# An antibody Fv against molybdopterin converting factor

The binder covered a strand of Corynebacterium molybdopterin converting factor, along with neighbouring loops and parts of two helices. All structures and effects on binding were computed predictions, not measurements.

Target sequence: MTTQHSDPAYVYEQTGRVTGTVITDAPLESLAAQASKDTLTQAMGALVRFEGIVRDHDGGQSVATLAYEAHPSAPEELARVAAEVAASHPVRIYAAHRTGDVPIGELAFLVLVASAHRGEAFAACAEVADRVKAEVPIWKKQGLVSGETQWVGIDE

Starting Fv: VH: QVQLQQSGAEVKKPGESLKISCKGSGYTFTNYHIGWVRQMPGKGLEWMGIIYPGDSDTRYSPSFQGQVTISADKSISTAYMQWSSLKASDTAMYYCARASKHYDPQVRFKWTYTFSIWGQGTMVTVSS VL: DIQMTQSPSTLSASVGDRVTITCRASQSIYNNLAWYQQKPGKAPKLLIYQASALQSGVPSRFSGSESGTEFTLTISSLQPDDFATYYCQQYDDEPWTFGQGTKLEIK

Structure prediction before any mutation:
């Protein structure tokens, strides 16, 4: 017995979609539950989640503070990257990046990718994460425990 | 700890000037918008305006345009609201609040703002 | 200006009750709706933004939903700390406007 959600034509129609591309200075943790529900439909058998989490050290030095700044073009560039990846993979994509002050242990970056089969979800999630770091103009500013301030690109 | 500390209560007469303050601490002051909200005694909340201390970009609700001045001094992490000539109808509680901003072009092609952290309020009483 | 109409104005309930508070916008505001809690003599506290996103540190018994221009705040099981006044606010288009408030009182 075949349900609508197992029909290959219906499954295909549900892919190639972007469910959200958010730039916010609010905690991404507050958005994740709804984003997962919007991205993973009953027709999708896999959900891959990438979390960029602020660590207490970077480049071998302890980090005391972290902030992210976004160029005014960052929202449109994030949307473009997600749309291009969704056009080349049979997936559904959500991506969000936090700006402003991000405490240690909190999410700076969230990618959700849903698909019928896990291989496409892994591939698309990796591509989104890599391309956002390379192409979306968001930078981080780190206050080191040493007292120095360091500017670090996202894809480094 | 992120905090907004407002200046103390004020008792004034009609026609006097006033400047109240809102000092941000525990975060990078120039990275966040500061909004102002009025609450008249026994009444609800009214948005007055918002400022981005990083570049001093300021917007007002039409009801308050020309009635108050919103400003910031980023060197001391402080936002201000100022009246040149108070009226009895200015008697109210005044809150500052730090805004969170959001942009999702899948929903709406503009930045939106919510007030996530609030100062304790400054009571302003204007009476003869 | 976008008008926000809250109902009810006053709600009496007991600890453990499930309560709902409704807010209707005069036009589409997408999901750009926040809920605030305010206790006497205190500043408002953000509970929910984007209609349904729970602010950090807010108990999970609070939830928000939307249908068209109607928005609902639900408290699944009232606690003593929840007796307060609740405001909705639209932030889709300036001037940003609040509902008139709903006072939630102990029965």
């Amino acid at each position: 017995m075949t349900t609508q959600h197992s029909d290959p034509a219906y499954v295909y129609e549900q892919t190639g979609r972007v469910t959200g591309t958010v730039i916010t200075d609010a905690p991404l943790e507050s958005l994740a539950a709804q984003a997962s529900k919007d991205t993973l439909t009953q027709a999708m058998g896999a959900l891959v989640r990438f979390e960029g989490i602020v660590r207490d050290h970077d480049g071998g030095q302890s980090v005391a503070t972290l902030a992210y700044e976004a160029h005014p073009s960052a929202p449109e560039e994030l949307a473009r990257v997600a749309a291009e990846v969704a056009a080349s993979h049979p997936v559904r994509i959500y991506a969000a990046h936090r700006t402003g002050d991000v405490p240690i242990g909190e999410l700076a970056f969230l990618v959700l990718v849903a698909s019928a089969h896990r291989g496409e979800a892994f591939a698309a999630c990796a591509e989104v994460a890599d391309r956002v770091k390379a192409e979306v103009p968001i930078w981080k500013k780190q206050g080191l425990v040493s007292g120095e301030t360091q500017w670090v690109g996202i894809d480094e | 700890q992120v905090q907004l500390q407002q200046s103390g209560a004020e008792v004034k007469k009609p026609g006097e000037s006033l400047k109240i303050s809102c000092k941000g601490s525990g975060y990078t002051f120039t990275n966040y918008h500061i909004g102002w909200v009025r609450q008249m005694p026994g009444k609800g909340l009214e948005w007055m305006g918002i400022i981005y201390p990083g570049d001093s970009d300021t917007r007002y609700s039409p009801s308050f345009q020309g009635q108050v001045t919103i400003s910031a001094d980023k060197s001391i992490s402080t936002a201000y609201m100022q009246w040149s000539s108070l009226k009895a109808s200015d008697t109210a509680m005044y809150y500052c609040a730090r805004a969170s901003k959001h942009y999702d072009p899948q929903v709406r092609f503009k930045w939106t703002y919510t007030f996530s952290i609030w100062g304790q309020g400054t009571m302003v009483t204007v009476s003869s | 200006d976008i008008q926000m109409t809250q109902s009810p104005s006053t709600l009496s309930a007991s600890v453990g009750d499930r309560v709902t508070i409704t807010c209707r916008a005069s036009q589409s505001i997408y999901n750009n709706l926040a809920w605030y809690q305010q206790k006497p003599g205190k500043a408002p506290k953000l509970l929910i933004y984007q209609a349904s996103a729970l602010q950090s540190g807010v108990p999970s018994r609070f939830s928000g939903s939307e249908s068209g221009t109607e928005f609902t705040l639900t408290i699944s099981s009232l606690q003593p700390d929840d007796f307060a006044t609740y405001y909705c606010q639209q932030y889709d288009d300036e001037p940003w406007t609040f509902g008139q408030g709903t006072k939630l009182e102990i029965k």

HC and LC mark the binder's heavy and light chains, numbered sequentially rather than by an antibody scheme. Each design was built on the baseline, the best so far.

## The heavy-chain loops

HC D104→P replaced a CDR-H3 aspartate that lay against target G20 and V22 and hydrogen-bonded to the T21 backbone. Given this mutation, the model expected greatly diminished binding. No reliable complex emerged. Proline cannot make that side-chain bond and may also have distorted the loop.

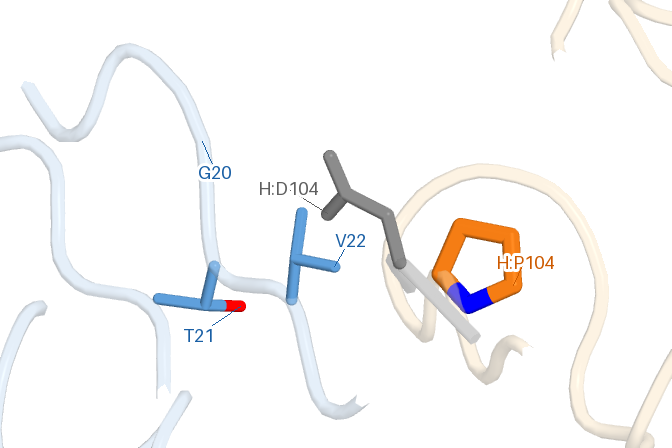
HC D104→P beside target G20, T21 and V22, with the old side chain gray, the new one orange and the target blue. Only one of the repeated predictions is pictured each time, with dashes for its possible hydrogen bonds; the discussion ignores those that don't recur across predictions.

HC S100→K changed a CDR-H3 serine that only grazed target D25 and A26. With lysine, the binder likely ranked far below the baseline. Its placement was uncertain; despite the nearby acid, there may have been no room for a long side chain.

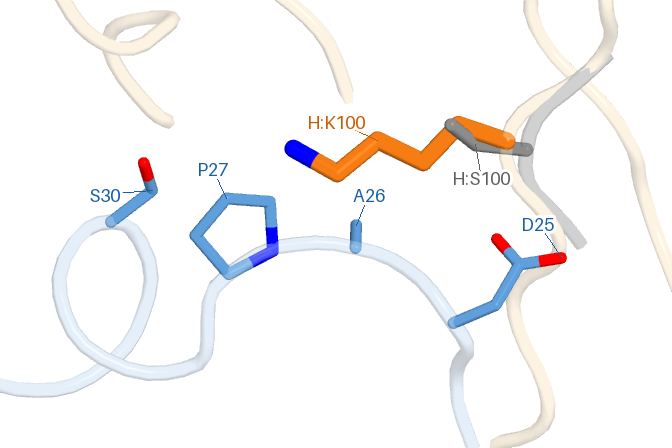
HC S100→K, overlaid on the earlier pose, near target D25, A26, P27 and S30.

HC Y32→I/A99→G altered a CDR-H1 tyrosine that contacted target D25 and D101, bonding to the latter's backbone, and an alanine that brushed D25. In silico, this looked like a major downgrade, without a dependable pose. Losing the ring or loosening the base of CDR-H3 could each have been responsible.

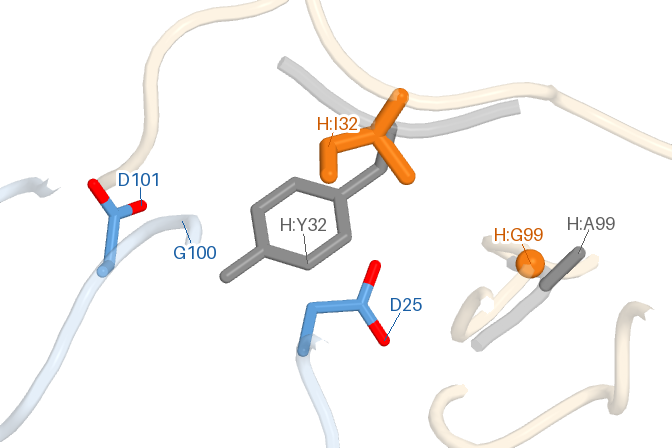
HC Y32→I/A99→G near target D25, G100 and D101.

HC D104→L returned to the aspartate beside target G20–V22. Under this variant, the interaction was predicted to be disfavoured. Leucine still touched V22, while HC P105 reached target P75 and HC Q106 gained a bond to the T21 backbone but left V18. These gains apparently could not replace the polar contact at 104.

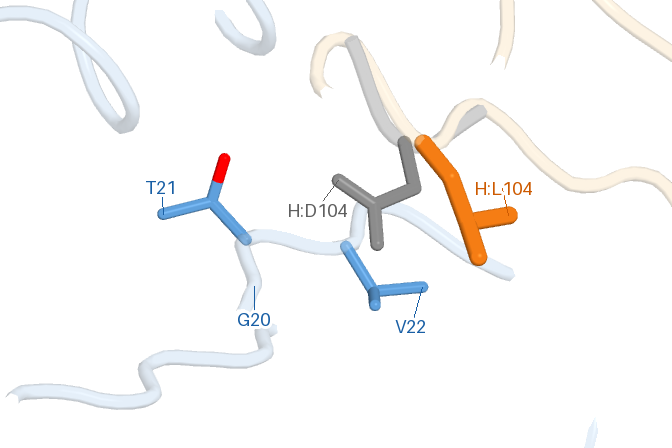
HC D104→L beside target G20, T21 and V22.

HC T28→N/W111→R changed a CDR-H1 threonine bonded to target D101 through both backbone and side chain, and a CDR-H3 tryptophan resting on target I23 and P75. The modelled grip loosened sharply, and no convincing pose remained. Arginine would be a poor match for that nonpolar patch, though neither mutation was tried alone.

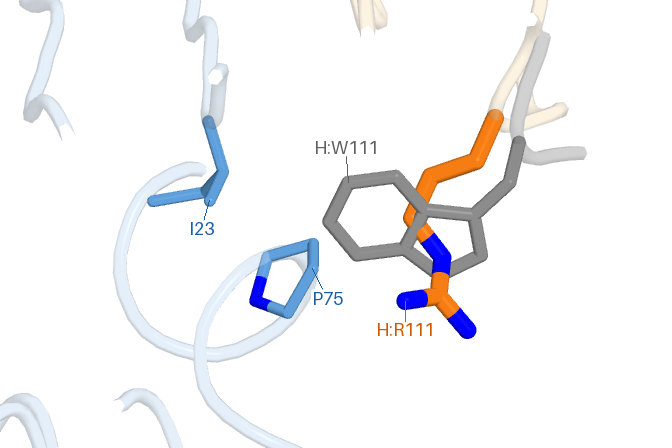
HC W111→R, overlaid on the earlier pose, near target I23 and P75.

## The strand and its flanking helices

HC T28→N/H102→I paired the same CDR-H1 mutation with replacement of a CDR-H3 histidine that touched and hydrogen-bonded to target T24. Given the pair, the model expected improved binding, and it became the baseline. HC N28 kept only the backbone bond to target D101, whereas HC I102 spanned target V22, T24 and L31. Wider hydrophobic contact plausibly helped, although the mutations were not separated. That N28 was tolerated here cast suspicion on R111 in the previous design.

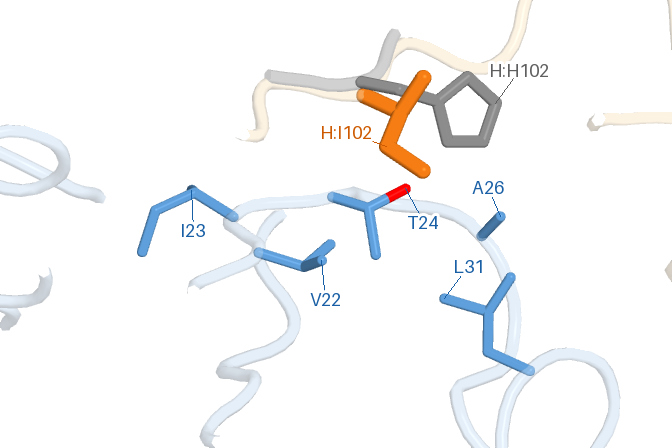
HC H102→I among target V22, I23, T24, A26 and L31.

HC I102→L swapped that isoleucine, on target V22, T24 and L31, for its isomer. With leucine, the binder likely ranked above the baseline, and it was carried forward. The partners stayed the same, but HC P105 now reached target A79. Moving the branch away from the backbone may have let the loop settle more comfortably.

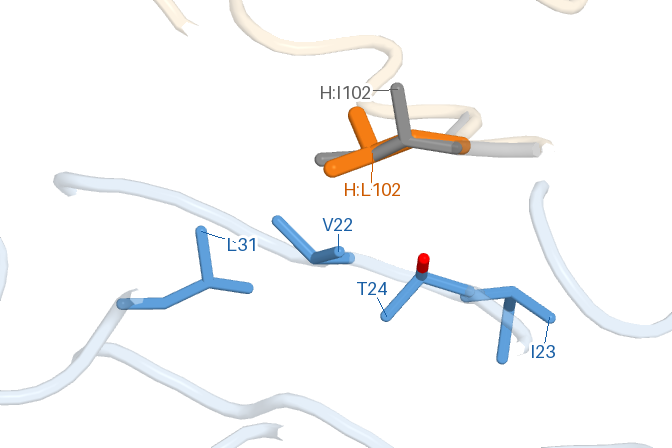
HC I102→L among target V22, I23, T24 and L31.

HC D104→N/LC Y49→K changed the aspartate on target T21 and V22, and a framework tyrosine lying over target A26, S30 and L31. Computationally, this looked like a severe downgrade. The binder adopted a different pose, with neither new residue in steady contact. Placing a charge on the tyrosine's largely nonpolar patch was one possible cause.

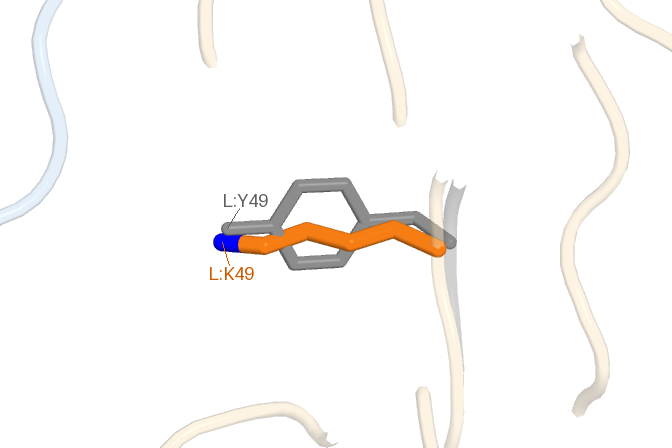
LC Y49→K, with the old binder overlaid on the new pose and no target residue near enough to draw.

HC Q106→G removed a CDR-H3 glutamine that touched target V18 and G20 and hydrogen-bonded to T21. Under this variant, the interaction was predicted to be disfavoured. Glycine made no lasting contact, HC D104 lost its bond to T21, and HC P105 left A79. The glutamine probably steadied this whole stretch of loop.

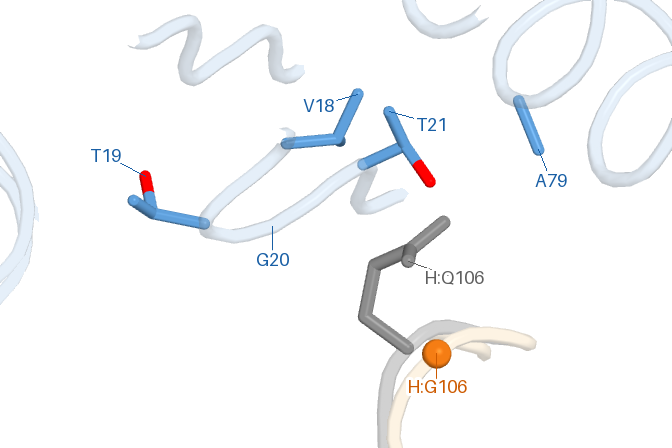
HC Q106→G near target V18, T19, G20, T21 and A79.

HC P105→Y replaced the proline sitting on target P75 and A79. The predicted grip tightened, making this the new baseline. Tyrosine lay against target E76 and A79 and formed a backbone-to-backbone hydrogen bond with T21. Unlike proline, it has a backbone NH to donate, so the gain may have come from the main chain as well as the ring.

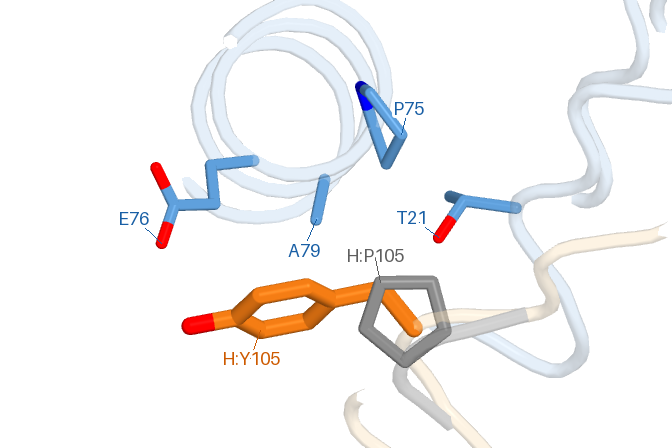
HC P105→Y near target T21, P75, E76 and A79.

HC Y103→G/Y105→I removed two tyrosines: the first paired with the target I23 backbone and touched P75, and the second paired with T21 and touched E76 and A79. Given both mutations, the model expected far weaker binding and could not place the binder with confidence. Backbone bonds remained chemically possible, so lost ring packing or glycine's flexibility seemed likelier explanations.

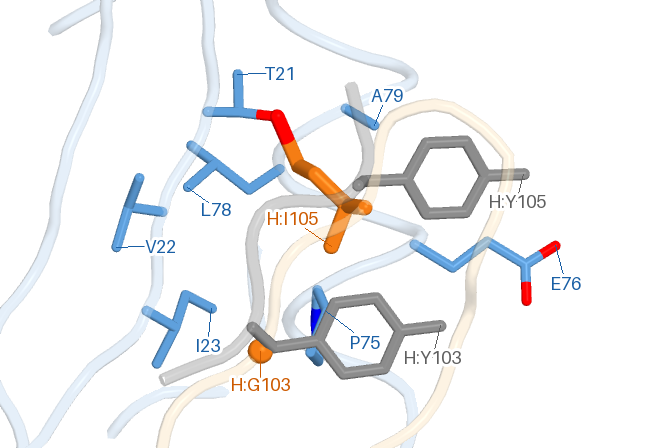
HC Y103→G/Y105→I near target T21, V22, I23, P75, E76 and A79.

## The surface around L31

LC S52→T changed a CDR-L2 serine hydrogen-bonded to target Q34. With threonine, the binder likely ranked alongside the baseline, which was retained. The bond persisted, presumably because both residues offer a hydroxyl. Elsewhere, HC N28 regained a backbone bond to target D101.

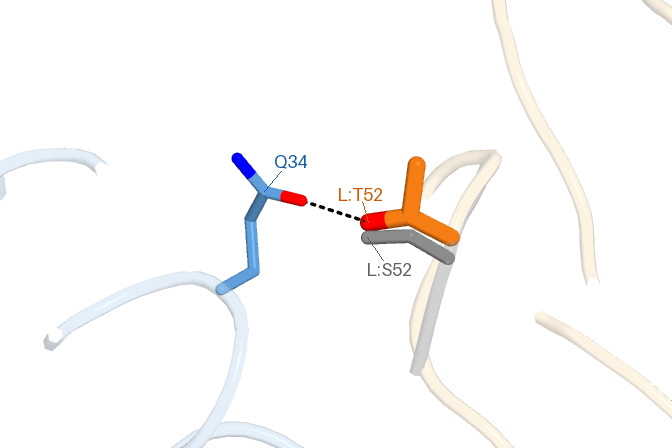
LC S52→T beside target Q34.

HC L102→F/Q106→G changed the leucine on target V22, T24 and L31, and the glutamine on target V18, G20 and T21. In silico, this looked like a large downgrade. Phenylalanine touched T24 and A26 but left V22 and L31, and glycine held no steady contact. LC S52 lost target Q34, while new contacts formed from HC Y105 to P75, LC Y49 to P27 and LC Q50 to L31. The ring may have been too bulky, but G106 had already been unfavourable alone, so the blame was uncertain.

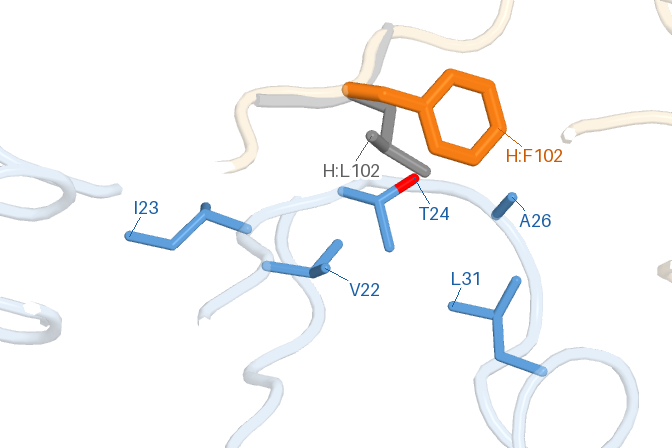
HC L102→F among target V22, I23, T24, A26 and L31.

HC D104→N/LC Y49→M revisited the aspartate on target T21 and V22 and the tyrosine on target A26, S30 and L31. Under this variant, the predicted interaction was essentially unaffected, and the baseline stood. Asparagine kept both contacts, suggesting that 104 needed hydrogen bonding more than charge. Methionine retained A26 and L31, though it left S30 and LC L54 lost its backbone bond there. This pointed to lysine as the problem in the earlier pairing, although the baselines differed.

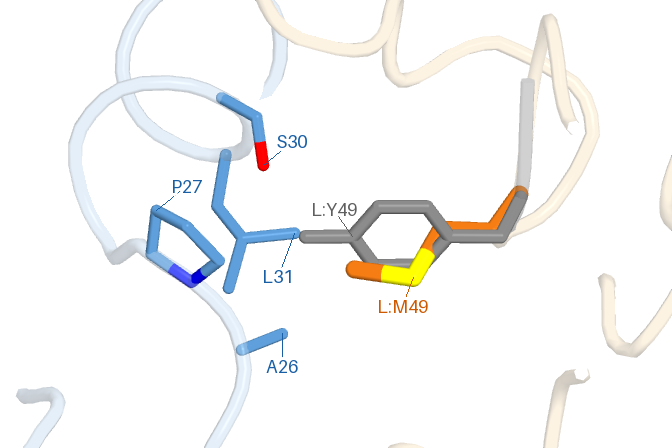
LC Y49→M near target A26, P27, S30 and L31.

## What the target wants

The best design carried HC T28→N/H102→L/P105→Y. It had a confidently modelled interface and was predicted to bind far better than the starting Fv.

Final Fv: VH: QVQLQQSGAEVKKPGESLKISCKGSGYNFTNYHIGWVRQMPGKGLEWMGIIYPGDSDTRYSPSFQGQVTISADKSISTAYMQWSSLKASDTAMYYCARASKLYDYQVRFKWTYTFSIWGQGTMVTVSS VL: DIQMTQSPSTLSASVGDRVTITCRASQSIYNNLAWYQQKPGKAPKLLIYQASALQSGVPSRFSGSESGTEFTLTISSLQPDDFATYYCQQYDDEPWTFGQGTKLEIK

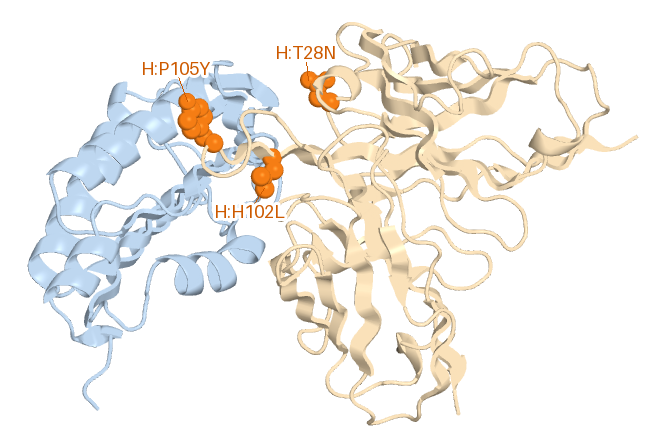
The final complex, with the target pale blue, the binder pale orange and side chains differing from the start as orange spheres.

The predictions favoured a CDR-H3 running along the target strand, with the backbones of HC K101, Y103 and Y105 bonded to target D25, I23 and T21, respectively. They preferred leucine at HC 102 against target V22, T24 and L31, a short hydrogen-bonding side chain at HC 104, tyrosine over proline at HC 105, and glutamine at HC 106 beside target T21.

Evidence from paired mutations supported keeping aromatic rings at HC 32, 103 and 111, and an uncharged, hydrophobic side chain at LC 49. Either serine or threonine served at LC 52.

The predictions argued against lysine at HC 100, proline or leucine at HC 104, and glycine at HC 106. More tentatively, they discouraged phenylalanine at HC 102 and positive charges on the nonpolar patches around target I23 and L31.